The target is a Knr4/Smi1-like domain-containing protein from Lachnospiraceae, possibly represented here by a single domain. The binder is a 113-residue nanobody.

Target sequence: MKEDIESKLSRFNKSTSEVLFHSEKYGDFDKYINEAISGEGFIGEDNYLLLWEKDEIEELNDAYETQEFLSDIILIGSDGGDMAYGINKNGDYIEVPFIGMDDSEVAVVAANFEELIMFVAKKD

Starting nanobody: DVQLQASGGGSVQAGGSLRLSCVASQNVFSKGVSGWYRQVPGSQRERVALIYKSTTAYAGSVEGRFTISRDNAKNSIYLQMNNLKPEDSAVYYCRANYRSSYWGQGTQVTVSS

The target's site combines a helical region, including Glu56, Glu59, Leu60, Asp62, Ala63, Tyr64 and Phe69, with loops carrying Glu65, Gly80, Gly81, Asp82, Phe98 and Ile99. Numbering runs sequentially along each chain, without an antibody scheme. All structures and binding outcomes are computed rather than measured. Each variant is made from, and compared with, the best design so far, called the reference.

## A59Y in CDR2

The binder with A59Y is predicted to bind far less avidly than the starting reference. Binder Ala59 only grazes target Ile99, and with tyrosine there is no reliable model of the complex. A large ring may not fit here.

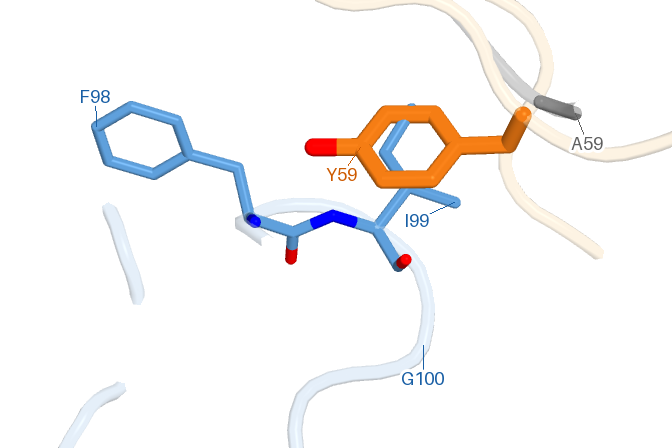
A59Y laid onto the earlier pose, with the old side chain gray, the new one orange and target Phe98, Ile99 and Gly100 blue. Here and below, any dashes link polar atoms that lie close in one sampled model; the discussion ignores those that don't recur across predictions.

## N97L in CDR3

For N97L, computed binding is much weaker than that of the reference. Binder Asn97 rests against target Ala63 and hydrogen-bonds to its backbone. Leucine's side chain cannot make that bond, which may partly explain why the variant has no well-defined placement.

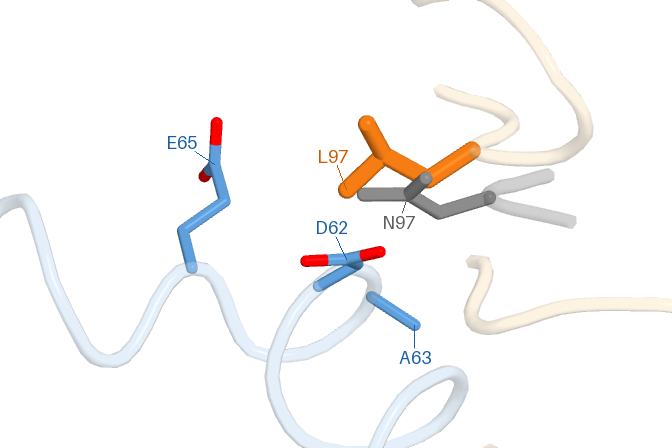
N97L with target Asp62, Ala63 and Glu65.

## A57T in CDR2

If the binder is given A57T, it is expected to bind far worse. The methyl group of binder Ala57 lies against target Phe98. Threonine leaves the binding mode uncertain, perhaps because its branched side chain needs more room.

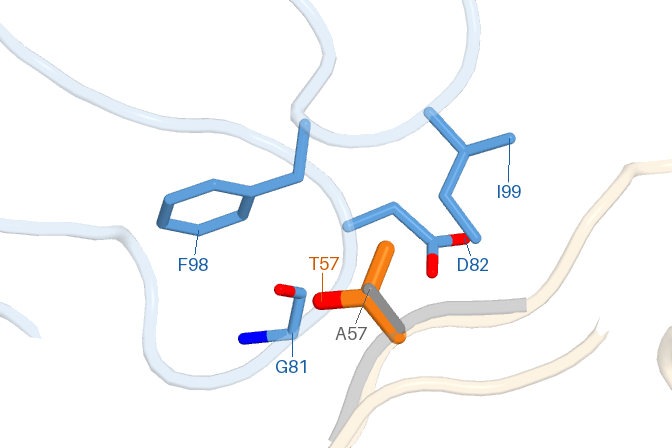
A57T laid onto the earlier pose, with target Gly81, Asp82, Phe98 and Ile99.

## V33K in CDR1

The V33K variant is predicted to bind much less avidly than the reference. Binder Val33 makes nonpolar contact with target Ala63 and Tyr64, whereas lysine yields no convincing complex. Although the site is acidic overall, this patch probably suits a long, charged side chain poorly.

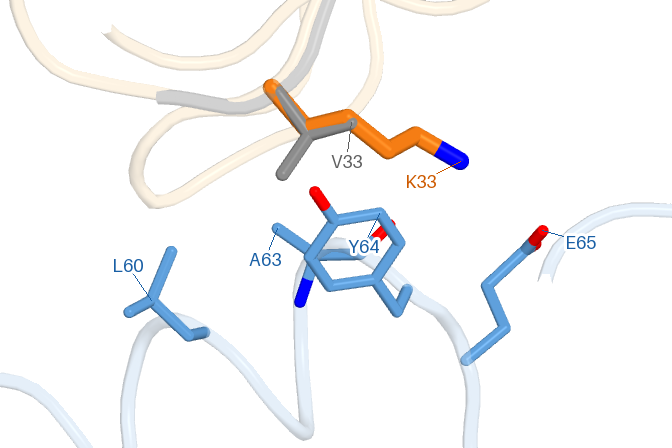
V33K laid onto the earlier pose, with target Leu60, Ala63, Tyr64 and Glu65.

## A57K in CDR2

The A57K variant, modelled with the target, is seemingly a far weaker binder. Lysine could in principle pair with target Asp82, but no dependable arrangement replaces alanine's contact with target Phe98. Its length and charge may both be hard to accommodate.

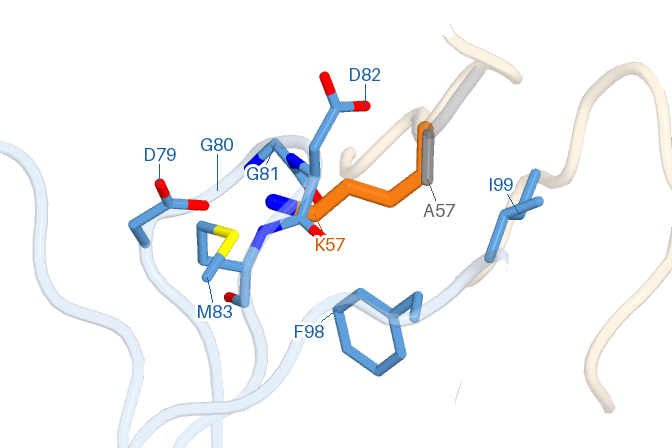
A57K laid onto the earlier pose, with target Asp79 through Met83, Phe98 and Ile99.

## A57G in CDR2

The binder with A57G is expected to bind far less avidly than the reference. Glycine removes the methyl group that meets target Phe98 and makes the backbone more flexible, and the binder's placement becomes unclear. Smallness alone is apparently insufficient.

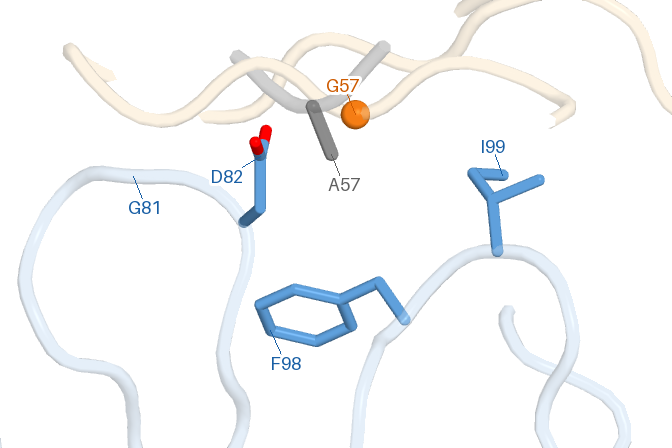
A57G with target Gly81, Asp82, Phe98 and Ile99.

## Y58I in CDR2

For Y58I, predicted binding is stronger, and this variant becomes the reference. Binder residue 58 hydrogen-bonds to target Asp82 through its backbone, so the bond survives the mutation. Neighbouring Ala57 gains contact with target Ile99, suggesting that isoleucine lets this segment settle more favorably.

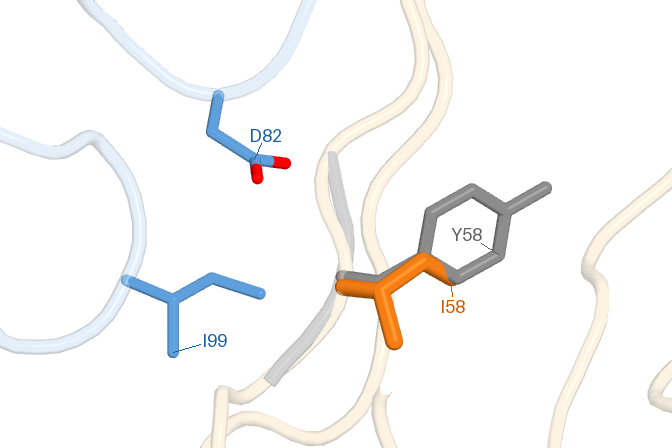
Y58I with target Asp82 and Ile99.

## N97I in CDR3

Given N97I, the binder is predicted to bind worse than the new reference. Isoleucine keeps the contact with target Ala63 but loses asparagine's hydrogen bond to its backbone. A purely aliphatic side chain seems a poor match for this partly polar surface.

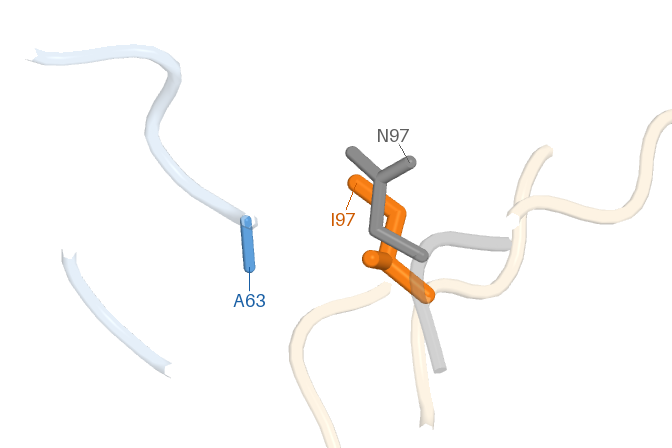
N97I with target Ala63.

## A57I in CDR2

The A57I variant is expected to bind far less avidly than the reference. Binder Ala57 now touches both Phe98 and Ile99 of the target, and isoleucine gives no credible pose. Even beside these hydrophobic partners, extra bulk appears not to fit.

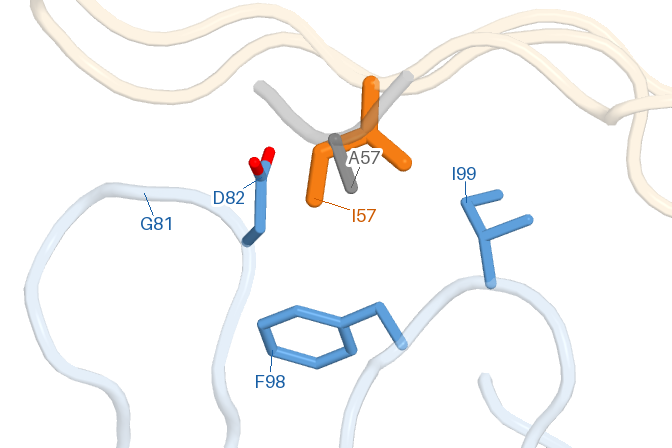
A57I with target Gly81, Asp82, Phe98 and Ile99.

## Y52L in CDR2

As modelled, Y52L makes a much weaker binder. Binder Tyr52 lies against target Leu60 and hydrogen-bonds to target Glu56, while the leucine variant cannot be placed reliably. The ring and hydroxyl disappear together, so their contributions cannot be separated here.

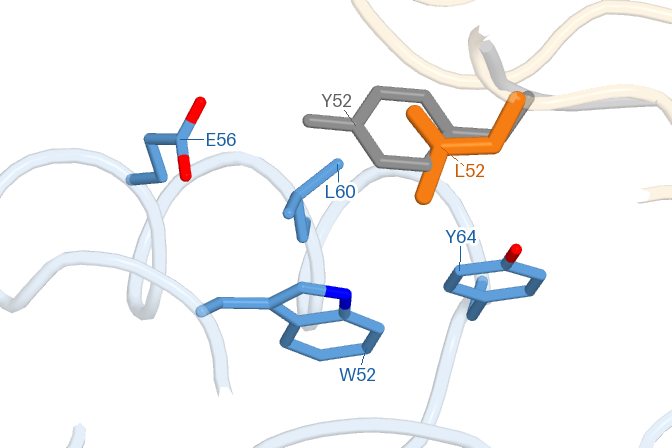
Y52L with target Trp52, Glu56, Leu60 and Tyr64.

## S54G/A57F in CDR2

The binder with S54G/A57F is predicted to bind far less avidly than the reference. Binder Ser54 only brushes target Gly80, while Ala57 sits against target Phe98 and Ile99, and the double mutation leaves the complex ill-defined. Crowding by phenylalanine would fit the earlier results at position 57, but the glycine may also contribute.

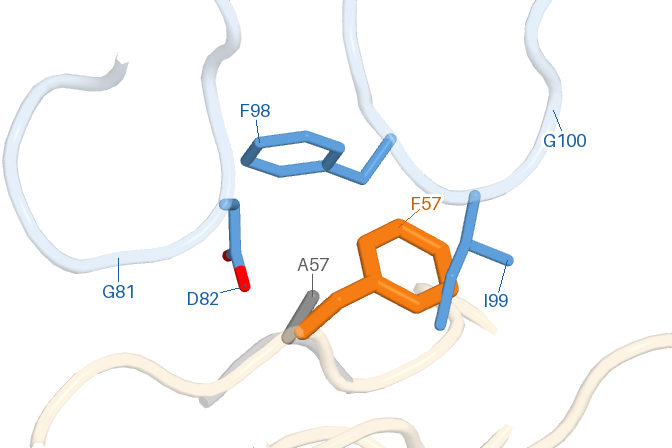
A57F, with the variant laid onto the earlier pose, beside target Gly81, Asp82, Phe98, Ile99 and Gly100.

## T55L/T56Y in CDR2

For T55L/T56Y, computed binding is stronger, and both mutations join Y58I in the reference. Binder Thr55 contacts target Gly80 and Gly81, whereas leucine retains only Gly80. Binder residue 56 skims the same loop before and after.

Elsewhere, binder Arg95 gains packing against target Glu65, and the backbone of binder Arg99 forms a hydrogen bond to target Glu59. Binder Tyr52 loses its bond to target Glu56, which therefore seems dispensable. The benefit may reflect a small resettling of the interface and cannot be assigned to either mutation alone.

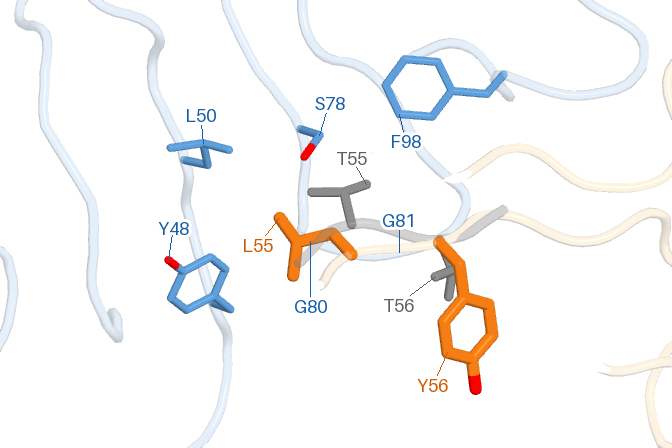
T55L/T56Y with target Tyr48, Leu50, Ser78, Gly80, Gly81 and Phe98.

## L50R in CDR2

If the binder is given L50R, it is expected to bind far worse. Binder Leu50 nestles against target Tyr64 and Ile99, and arginine produces no trustworthy pose. Burying a long, charged side chain in this hydrophobic patch is probably costly.

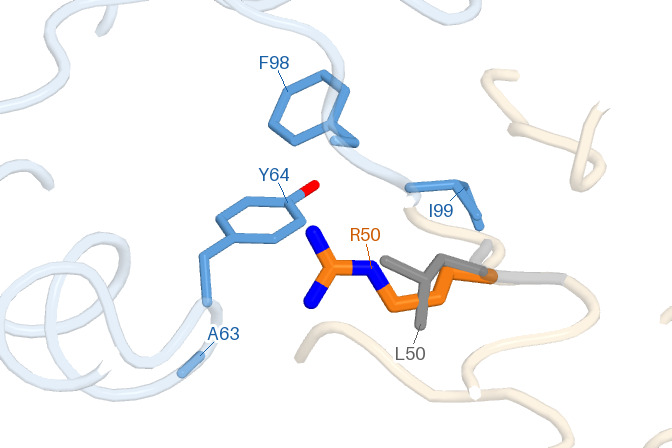
L50R laid onto the earlier pose, with target Ala63, Tyr64, Phe98 and Ile99.

## N97H in CDR3

The N97H variant is predicted to bind far more avidly and becomes the reference. In the preceding reference, binder Asn97 touches target Ala63 without its earlier hydrogen bond. Histidine keeps that contact and also reaches target Asp62. In the binder's framework, Tyr37 gains a hydrogen bond to target Glu65, while Arg47 loses contact with target Ile99. A flat, polar ring plausibly covers more of this acidic helix while suiting it better than leucine or isoleucine does.

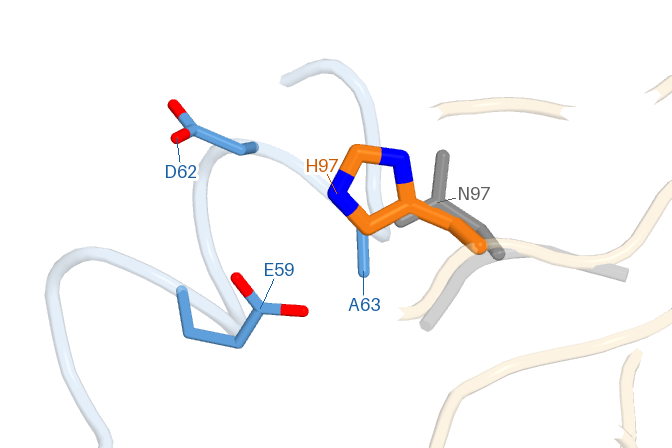
N97H with target Glu59, Asp62 and Ala63.

## L50H/Y52W in CDR2

The L50H/Y52W variant, modelled in complex, appears to be a far weaker binder. Histidine retains leucine's contacts with target Tyr64 and Ile99. Tryptophan keeps tyrosine's contact with target Leu60 and adds the target's own Leu50 and Trp52. These contacts do not explain the loss, although burial of a polar histidine or crowding by tryptophan could contribute.

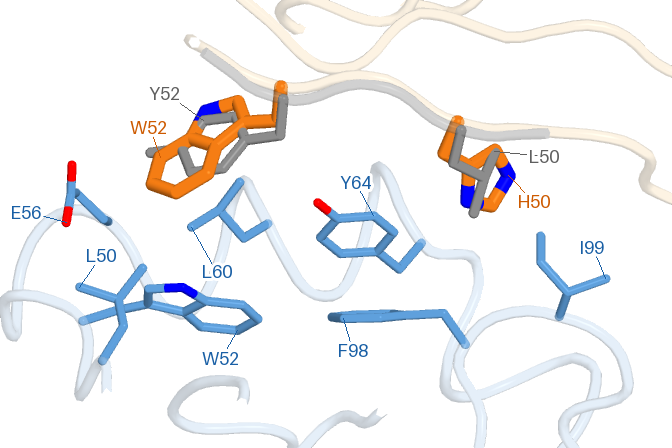
L50H/Y52W with target Leu50, Trp52, Glu56, Leu60, Tyr64, Phe98 and Ile99.

## R99Y in CDR3

The binder with R99Y is expected to bind less avidly than the reference. Its backbone still hydrogen-bonds to target Glu59, and tyrosine adds packing against that residue. This may fail to compensate for removing a positive charge near an acidic helix, although binder Arg99 forms no salt bridge in the model.

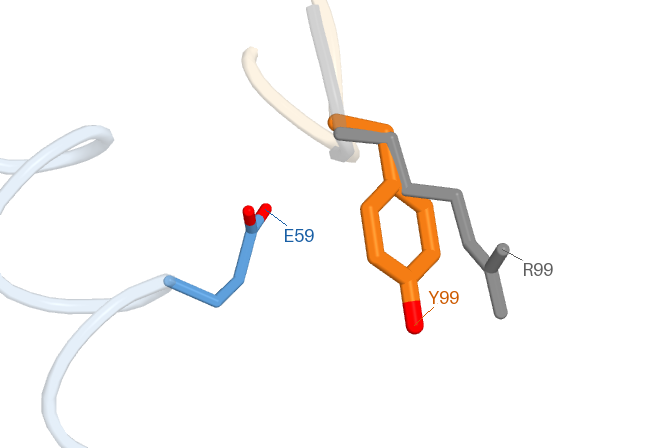
R99Y with target Glu59.

## I58Y in CDR2

For I58Y, which restores the starting residue, predicted binding is weaker than that of the reference. The backbone bond to target Asp82 persists, and binder Arg47 regains contact with target Ile99, so the contacts offer no clear cause. The preference for isoleucine nevertheless holds in both sequence backgrounds.

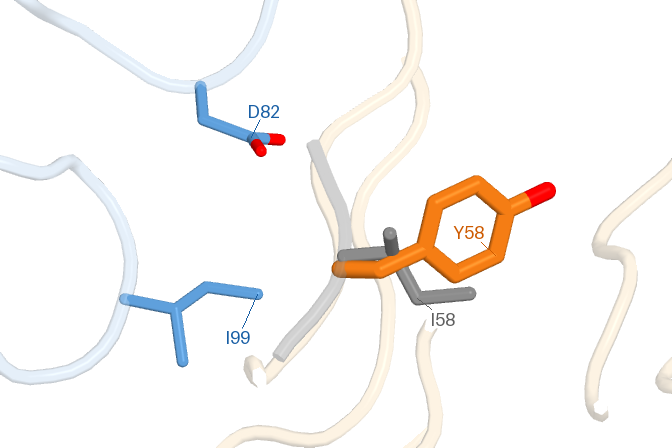
I58Y with target Asp82 and Ile99.

## R95S in CDR3

Given R95S, the binder is predicted to bind worse. Binder Arg95 lies along target Glu65, forms a salt bridge with it and hydrogen-bonds to the backbone of target Ala63. Serine makes no consistent contact and the binder adopts a different pose, suggesting that arginine helps set its orientation.

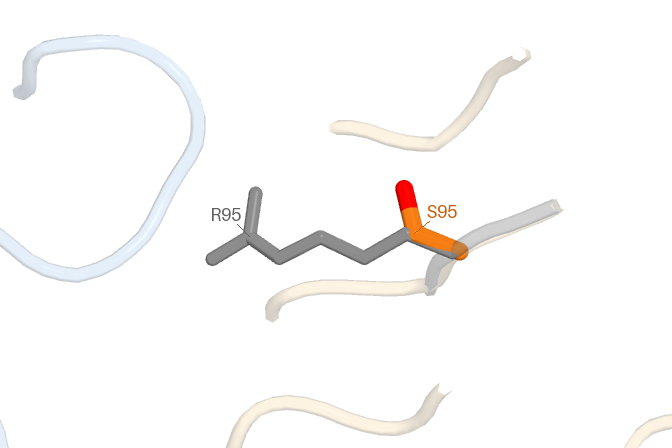
R95S with the old binder laid onto the new pose and no target residue near enough to draw.

## R95N in CDR3

The R95N variant is expected to bind far less avidly than the reference. Asparagine keeps none of arginine's contacts with target Ala63 and Glu65. Binder Tyr37 also loses its bond to target Glu65, and binder Leu50 its contact with target Ile99. Like serine, asparagine presumably lacks the necessary reach and charge.

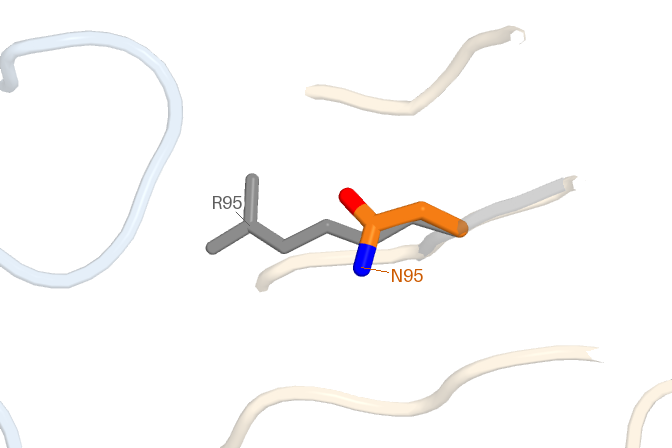
R95N with the old binder laid onto the new pose and no target residue within drawing range.

## The final design

The best design carries T55L/T56Y/Y58I/N97H. It is predicted to bind far better than the starting nanobody, and its interface is modelled with confidence.

Final nanobody: DVQLQASGGGSVQAGGSLRLSCVASQNVFSKGVSGWYRQVPGSQRERVALIYKSLYAIAGSVEGRFTISRDNAKNSIYLQMNNLKPEDSAVYYCRAHYRSSYWGQGTQVTVSS

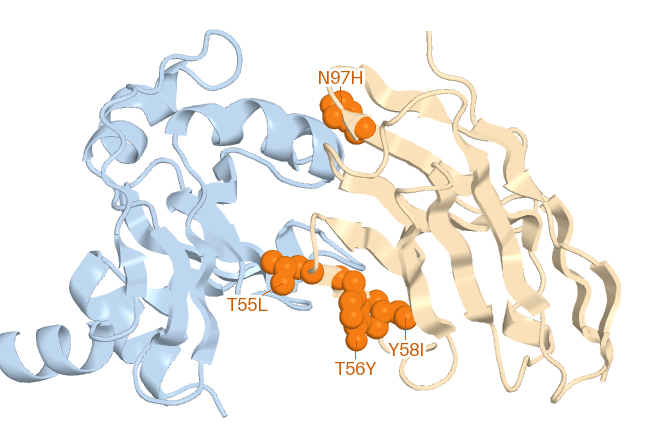
The final complex, with the target pale blue, the binder pale orange and the side chains that differ from the start as orange spheres.

Against the target's acidic helical region and adjoining loop, the predictions favor positive and polar side chains. Binder Arg95 and Arg47 form salt bridges with target Glu65, and binder Tyr37 hydrogen-bonds to it, although only Arg95 of these is tested by mutation. Histidine is preferred at binder position 97, against target Asp62 and Ala63, and arginine is preferred to tyrosine at 99.

At the nonpolar contacts, the predictions favor a close fit: binder Val33 and Leu50 against target Tyr64, binder Tyr52 against target Leu60, and especially binder Ala57 against target Phe98. They also favor isoleucine at binder position 58, and Leu55 with Tyr56 as a pair. They argue against long, positive side chains at binder positions 33 and 50, leucine at 52, the His50 and Trp52 combination, tyrosine at 59, short neutral residues at 95, aliphatic residues at 97, and every tested replacement of Ala57, whether larger or smaller.